The starting design is a 63-residue minibinder that lays its first strand and a helix against alpha-ribazole phosphatase from Roseivirga.

Target: MEVYLIRHTKPKVAKGVCYGQTDLDLAESYREEFAQVKRLLPSSFDAIYSSPLKRCSQLAHHLSEDILFAEELKEVNFGLWEMKEWSGINSKELNKWMDDFVHVRPPEGESLIDLLSRTLNFWENLTSQKYQQVAICAHAGPIRCILGEVLGVPPQKLFGIGQSFGGVSMVSVKFGQPQVEYINRV

Starting binder: MKKIKSKLSSDGSTLEIIFNGKFYEAEMNGDKVTLHTDDETSKEDAEYVEFFANTMREIFYNQ

Co-folded model of the target and the binder:
Amino acid sequence: MEVYLIRHTKPKVAKGVCYGQTDLDLAESYREEFAQVKRLLPSSFDAIYSSPLKRCSQLAHHLSEDILFAEELKEVNFGLWEMKEWSGINSKELNKWMDDFVHVRPPEGESLIDLLSRTLNFWENLTSQKYQQVAICAHAGPIRCILGEVLGVPPQKLFGIGQSFGGVSMVSVKFGQPQVEYINRV
Amino acid sequence: MKKIKSKLSSDGSTLEIIFNGKFYEAEMNGDKVTLHTDDETSKEDAEYVEFFANTMREIFYNQ
Repeated sequence: MEVYLIRHTKPKVAKGVCYGQTDLDLAESYREEFAQVKRLLPSSFDAIYSSPLKRCSQLAHHLSEDILFAEELKEVNFGLWEMKEWSGINSKELNKWMDDFVHVRPPEGESLIDLLSRTLNFWENLTSQKYQQVAICAHAGPIRCILGEVLGVPPQKLFGIGQSFGGVSMVSVKFGQPQVEYINRV
Repeated sequence: MKKIKSKLSSDGSTLEIIFNGKFYEAEMNGDKVTLHTDDETSKEDAEYVEFFANTMREIFYNQ
């Protein structure tokens, strides 16, 4: 099985804004970004999975009309922090989270362990299927979780895995043994 | 798990960090971090603090 991990293209949002699961529109450059992503991919897939959020689902629909949506592929939920500037978040709450972002949940949000748990459940279910070529349209968070699991990266180090907008990573799975073939092609 | 305390500046450009009783200031300038401290610190501790600051920069700019 060849699994293509595709990060959505640039969202329409200001830099330094926390957005998580907020259903953002894509930046106006998306048509050119989609063409660039498609050049990095094989011509067809046995299945295409996508986060249901628009920034992923629009890219997935560009690749095929037949999409399998998975809630498990959503970005981390930042809860009440979403759509605030990071510097505008209550400093007591933000400082507590920065002290341990692996385990601390934003108010009404998810921790990194919560994200890992649901993403790896998706990954285990996917790798039990008998596909040859699969695309996953998702966010940087879930993609880092999958790559980190394959590479044995501890949760605190997951953000060391670079993920660009429209970046493509590939994992091959043979006899239940995954291997990262490349990370973050653009 | 190493214990680290930090505070983001009001303009979002700087982290104040306390690690192993030492104070650091990390400036997040575009795609990198510049780490500054007046305290004497080990190379290992400074590298860990720099890694932490780069993690926060990645989250804030490339979440």

All structures and effects described here come from computational prediction, not measurement.

The binder's strand residue Leu8 and helix residues Thr55, Met56, Ile59 and Phe60 cover a hydrophobic target patch that includes Trp86, Trp97, Met98, Phe101 and Phe159. Binder Lys5 and Glu58 form salt bridges with target Asp99 and Arg144, respectively.

Each design mutates the incumbent, the best design so far. Below, residues numbered up to 63 are the binder's unless marked otherwise; higher numbers are always the target's.

## Design 1

Is M1T+K5Y+Y48L a weaker or stronger partner for the target? Met1 grazes Gln156, Lys5 pairs with Asp99, and helix residue Tyr48 has no lasting contact.

Result: Neither, the prediction suggests. None of the new residues holds a contact, though Tyr61 now meets target Gly16. The Lys5 salt bridge seems dispensable.

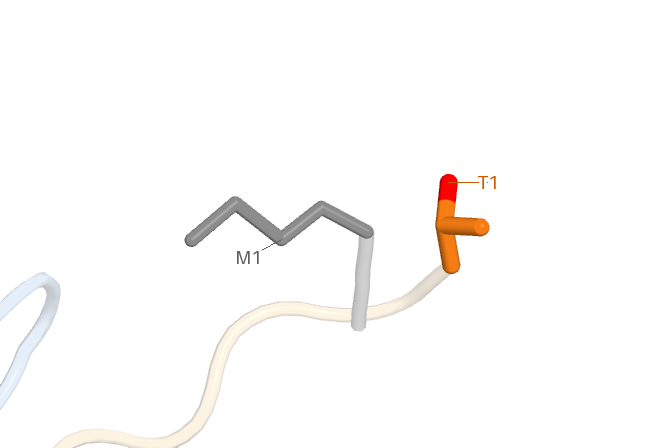
M1T, old side chain gray and new orange, with the old binder overlaid on the new pose and no target residue (blue elsewhere) near enough to draw. In every panel, a dashed line is a polar contact in that particular model; only those that persist from model to model count as bonds in the text.

## Design 2

Should F52R+F60V be considered a gain-of-binding variant? Both helix phenylalanines rest on Met98, and Phe60 also on Trp86.

Result: No, predicted binding drops sharply. Arg52 gains a hydrogen bond to Asn95 and a salt bridge to Asp99, but Val60 loses Met98. The polar links probably cannot replace lost hydrophobic packing.

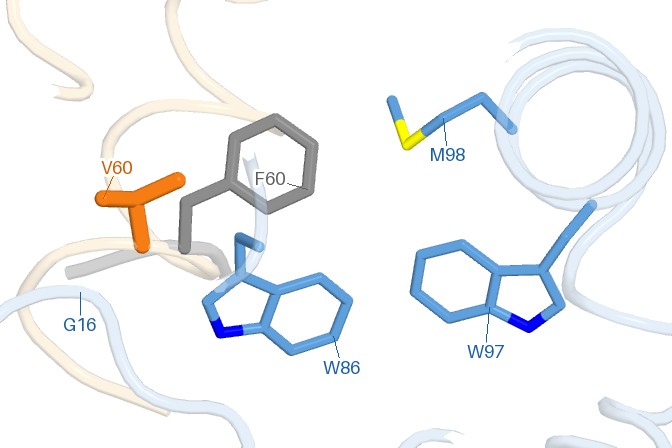
F60V with target Gly16, Trp86, Trp97 and Met98.

## Design 3

Does M1R+S6H+D11N strengthen or weaken the complex? Strand residue Ser6 brushes Asn95, Met98 and Asp99; loop residues Met1 and Asp11 graze Gln156 and Ser87, respectively.

Result: It is predicted to do neither. His6 hydrogen-bonds to Asn95 and Asp99 and lies against Met98, while Arg1 and Asn11 stay peripheral. The new bonds may merely replace bonds to water.

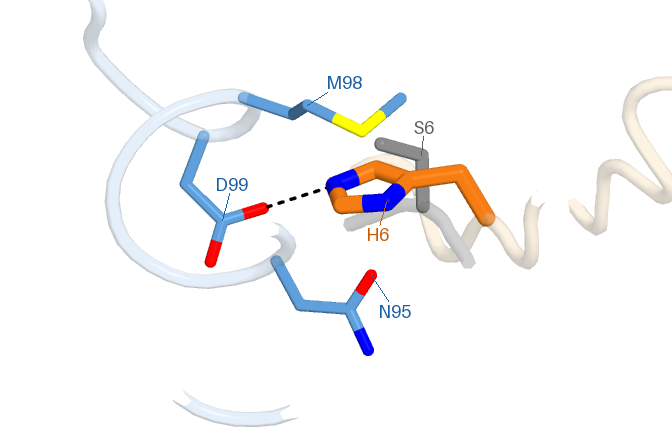
S6H with target Asn95, Met98 and Asp99.

## Design 4

Does D11H+F60V retain, exceed or fall short of the incumbent's binding? Asp11 skims Ser87, and Phe60 spans Trp86 and Met98.

Result: Predicted binding falls far short. His11 still skims Ser87, while Val60 again keeps only Trp86. Two large losses sharing F60V suggest that valine is too short here.

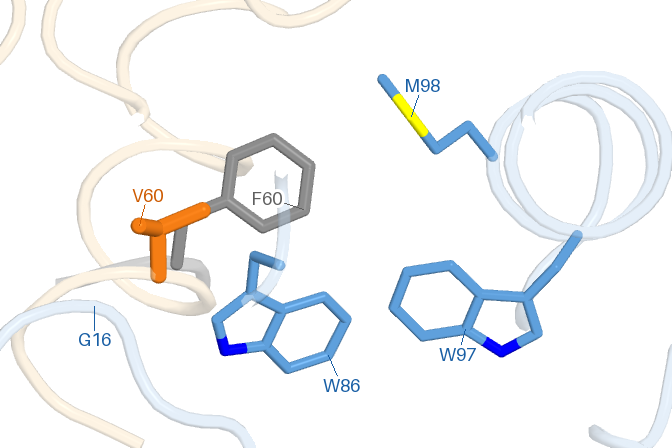
F60V beside target Gly16, Trp86, Trp97 and Met98.

## Design 5

Is M1E+S6F worse at binding than the incumbent? Met1 lightly touches Gln156, as Ser6 does Asn95, Met98 and Asp99.

Result: Yes, it is predicted to be much worse. Glu1 holds no contact and Phe6 meets Leu94, while Leu15 leaves Met98 and Thr55 leaves Phe101. The bulky ring may shift the binder.

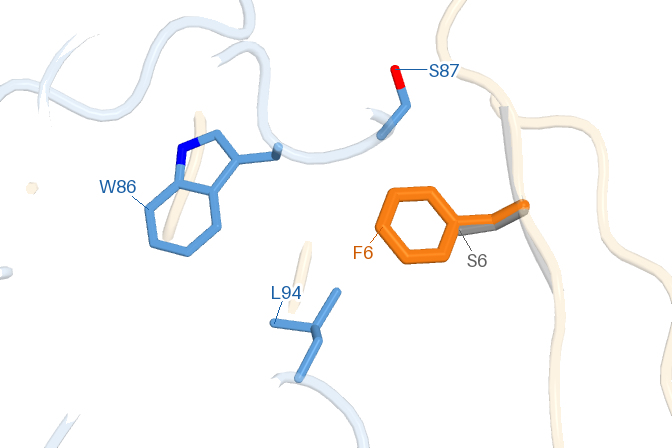
S6F with target Trp86, Ser87 and Leu94, the old binder overlaid on the new pose.

## Design 6

Does S6N+G12K+F60I disrupt association with the target? Ser6 brushes Asn95, Met98 and Asp99, loop residue Gly12 grazes Ser87, and Phe60 covers Trp86 and Met98.

Result: Yes, modelled association is badly disrupted. No reliable placement emerges, so contacts cannot explain why. Isoleucine, branched near the backbone like valine, may fit position 60 poorly.

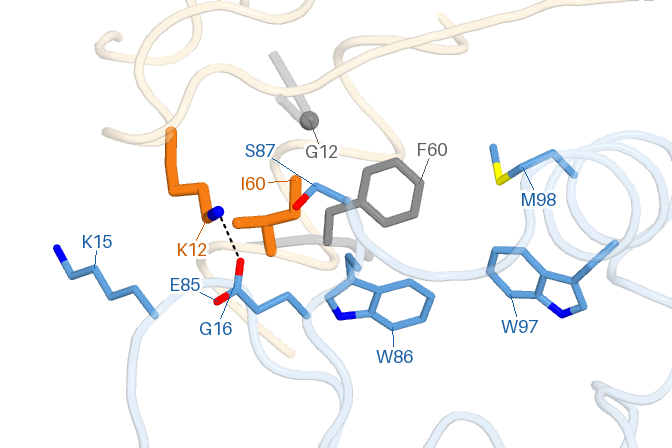
F60I and G12K with target Gly16, Trp86, Ser87, Trp97 and Met98.

## Design 7

Is F52H+N62A a weaker or stronger partner? Phe52 rests on Met98, and Asn62, just past the helix, makes a backbone hydrogen bond to target Arg7.

Result: Stronger, by prediction, and it becomes the incumbent. Both new residues touch the target only lightly, but Ser6 now settles against Met98, Phe60 against Trp97 and Tyr61 against target Gly16. The gain may come from this reseating, though neither mutation is tested alone.

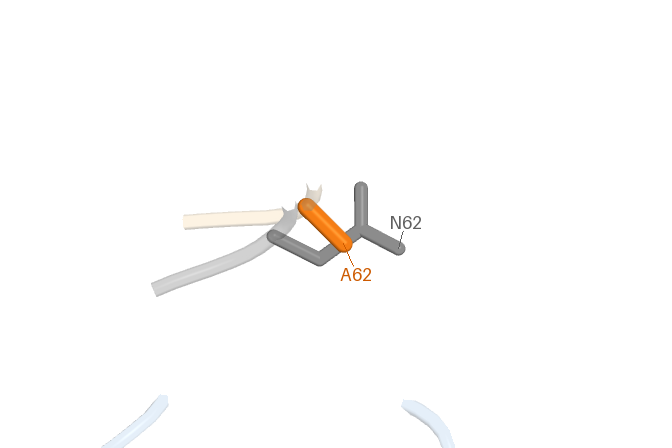
N62A, with no target residue near enough to draw.

## Design 8

Does K7S+G12M count as a gain-of-binding variant? In the new incumbent, strand residue Lys7 skims Asn95 and Met98, and Gly12 skims Ser87.

Result: No, predicted binding is about the same. Ser7 keeps the light contacts, and Met12 reaches target Gly16, Trp86 and Ser87. Leu8 loses Ser87 and Tyr61 loses target Gly16, so the changes may cancel.

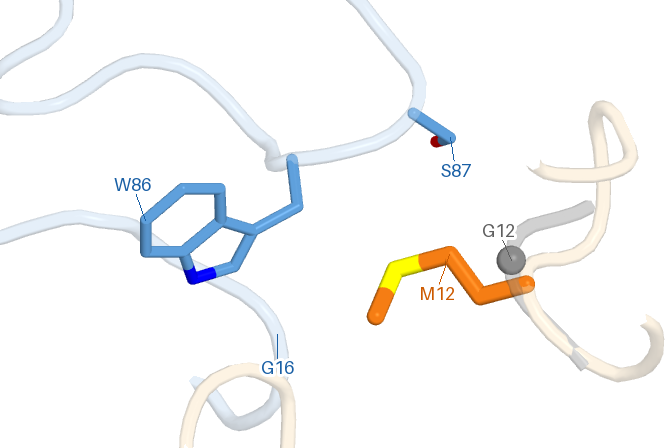
G12M with target Gly16, Trp86 and Ser87.

## Design 9

Does K5H+S6V+F60M strengthen or weaken the complex? Lys5 pairs with Asp99, Ser6 touches Met98 and has a backbone hydrogen bond to Asp99, and Phe60 contacts Trp86, Trp97 and Met98.

Result: It strengthens the modelled complex, and these mutations join F52H+N62A in the incumbent. His5 hydrogen-bonds to Asp99, Val6 keeps serine's contacts, and Met60 spans Trp86 and Met98. Ile4 also gains Asp99, Leu8 gains Met98, and His52 bonds to Met98's backbone. Strand-favoring valine and flexible methionine may allow a closer fit, but their contributions cannot be separated.

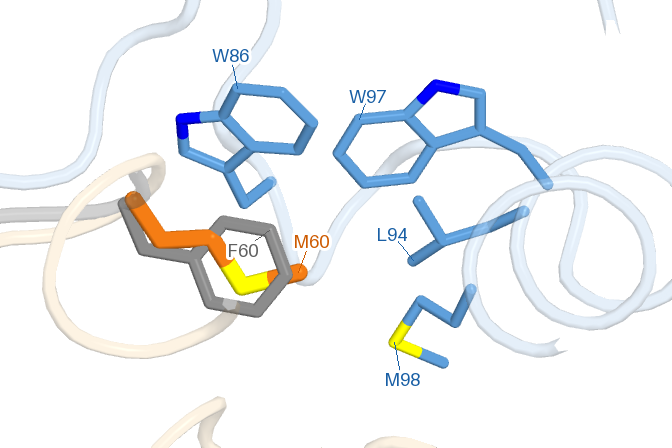
F60M with target Trp86, Leu94, Trp97 and Met98.

## Design 10

Does K7R+L8T disrupt association? Lys7 lies against Asn95, while Leu8 nestles among Trp86, Ser87, Leu94 and Met98.

Result: Yes, predicted association suffers severely, and the binder's placement is uncertain. Small, polar threonine probably cannot fill leucine's largely hydrophobic site, though Arg7 may contribute.

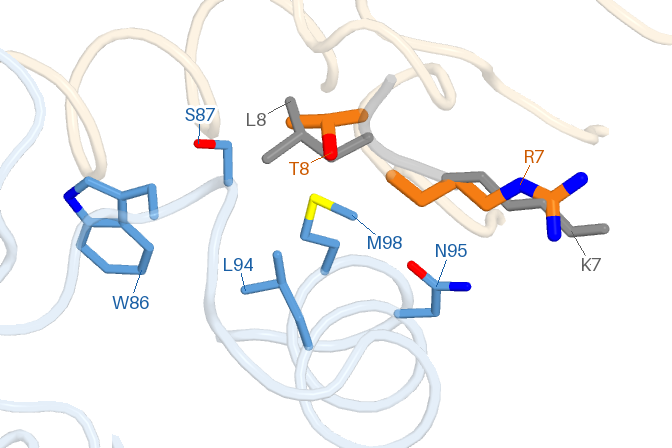
L8T and K7R overlaid on the incumbent's pose, with target Trp86, Ser87, Leu94, Asn95 and Met98.

## Design 11

Is M56L+M60F+Y61F worse at binding than the incumbent? Along the helix, Met56 touches Met98 and Phe101, Met60 touches Trp86 and Met98, and Tyr61 touches target Gly16.

Result: Yes, computed binding is far worse, with no dependable pose. Earlier incumbents accommodate Phe60, so suspicion falls on the other mutations or the combination. Keeping these positions hydrophobic seems insufficient.

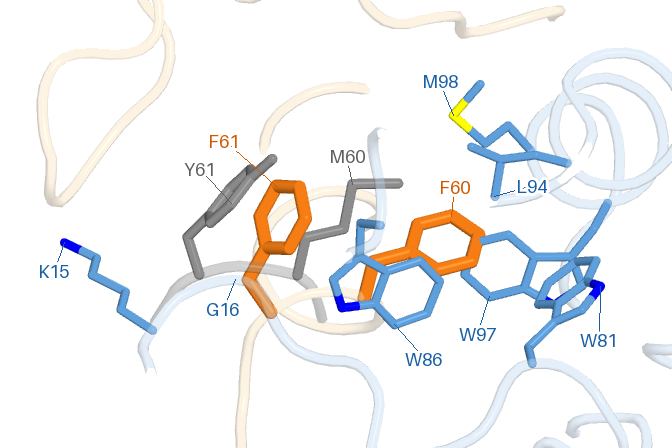
M60F and Y61F overlaid on the incumbent's pose, with target Gly16, Trp86, Trp97 and Met98.

## Design 12

Does V6I+T55S+E58D disrupt association? Val6 engages Met98 and Asp99, Thr55 sits against Phe101 and Phe159, and Glu58 touches Phe159 while pairing with Arg144.

Result: Yes, heavily, according to the prediction. Ile6 only brushes its partners, Ser55 loses Phe101, and Asp58 loses the salt bridge. Aspartate keeps the charge but, one carbon shorter, probably lacks the reach.

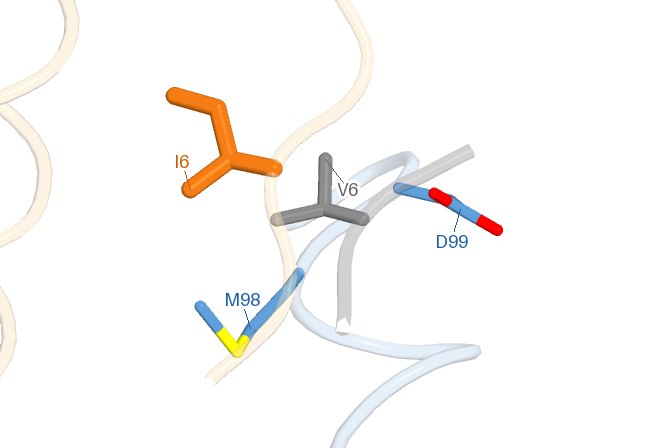
V6I with target Met98 and Asp99.

## Design 13

Is M1Q+Y48E+E58D a weaker or stronger partner? Met1 and Tyr48 have no lasting contacts, whereas Glu58 engages Arg144 and Phe159.

Result: Much weaker, as modelled, with no trustworthy placement. E58D, the only mutation at a contact, is the likeliest cause, though Glu48 could act indirectly.

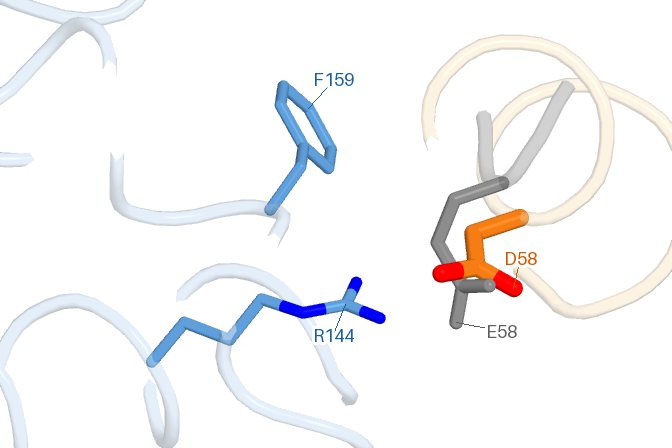
E58D with target Arg144 and Phe159.

## Design 14

Should D11T+F51D+M60L be considered a gain-of-binding variant? Asp11 grazes Ser87, helix residue Phe51 covers Lys157 and Gly160, and Met60 spans Trp86 and Met98.

Result: No, it loses predicted binding. Thr11 stays peripheral, and Leu60 keeps methionine's partners and adds Trp97. Asp51 merely skims Gln156 and Lys157, so losing the aromatic ring is a plausible cause.

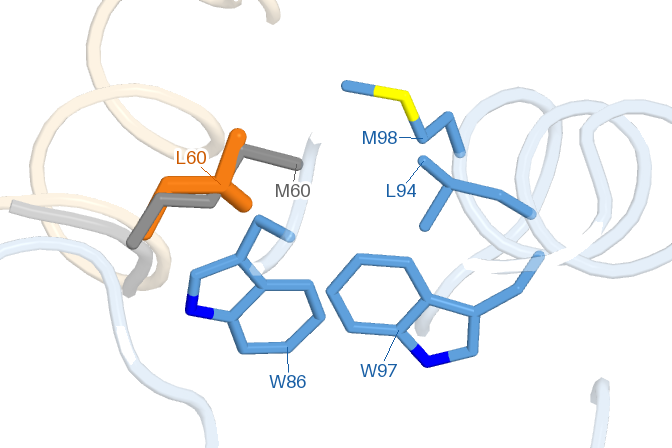
M60L with target Trp86, Leu94, Trp97 and Met98.

## Design 15

Does E58D+Y61L strengthen or weaken the complex? Glu58 engages Arg144 and Phe159, and Tyr61 lies on target Gly16.

Result: It greatly weakens the predicted complex, leaving no reliable contacts to inspect. Another large loss involving Asp58 suggests that glutamate's length matters, although Leu61 may add to the cost.

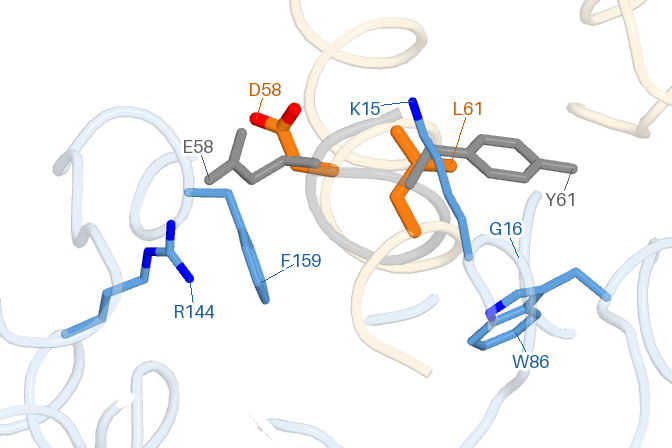
Y61L and E58D overlaid on the incumbent's pose, with target Lys15, Gly16, Trp86, Arg144 and Phe159.

## Design 16

Does F51Q+T55D+Y61L retain, exceed or fall short of the incumbent's binding? Phe51 meets Lys157 and Gly160, Thr55 meets Phe101 and Phe159, and Tyr61 meets target Gly16.

Result: It is expected to fall short. Gln51 holds no contact, Leu61 only grazes target Lys15 and Gly16, and Asp55 stays against both phenylalanines. Lost aromatic packing and a charge on a hydrophobic surface could both contribute.

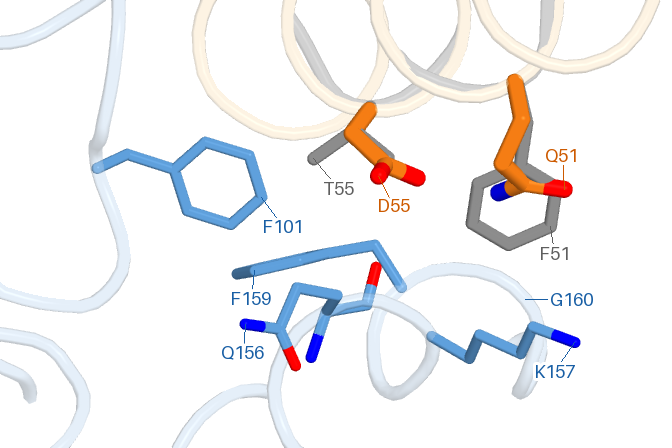
T55D and F51Q with target Phe101, Gln156, Lys157, Phe159 and Gly160.

## Design 17

Is H5R+K7T+Q63N worse at binding than the incumbent? His5 hydrogen-bonds to Asp99, Lys7 rests on Asn95, and terminal Gln63 brushes target Arg7, Tyr19 and Phe165.

Result: Yes, it is predicted to be far worse. Arg5 forms a salt bridge with Asp99, Thr7 keeps Asn95, and Asn63 still brushes target Tyr19 and Phe165. These contacts do not explain the drop.

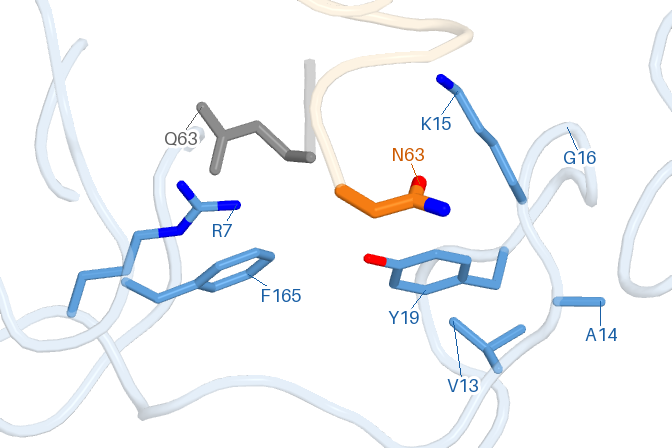
Q63N with target Arg7, Lys15, Gly16, Tyr19 and Phe165.

## What does this target want from a binder?

The best design overall is Design 9, which carries K5H+S6V+F52H+F60M+N62A. It has a confidently modelled interface and is predicted to bind better than the start.

Final binder: MKKIHVKLSSDGSTLEIIFNGKFYEAEMNGDKVTLHTDDETSKEDAEYVEFHANTMREIMYAQ

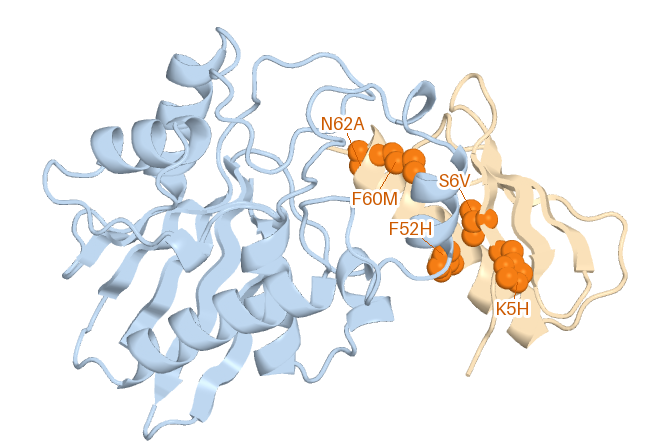
The whole final complex, target pale blue and binder pale orange, with side chains that differ from the start as orange spheres.

The predictions favor close-fitting cover of the target's hydrophobic patch: Leu8, Ile59 and Met60 around Trp86, Met56 across Met98 and Phe101, and uncharged Thr55 against Phe101 and Phe159. At the edges, they favor aromatic Phe51 and Tyr61, and an acid at position 58 long enough to reach Arg144. Hydrogen bonds from His5, His52 and the Val6 backbone secure the target's Met98 and Asp99.

They disfavor valine or isoleucine at binder position 60, aspartate at 58, threonine at 8, phenylalanine at 6 and polar replacements at 51. Extra polar contacts alone do not ensure a gain. Because every design combines mutations, these preferences remain inferences.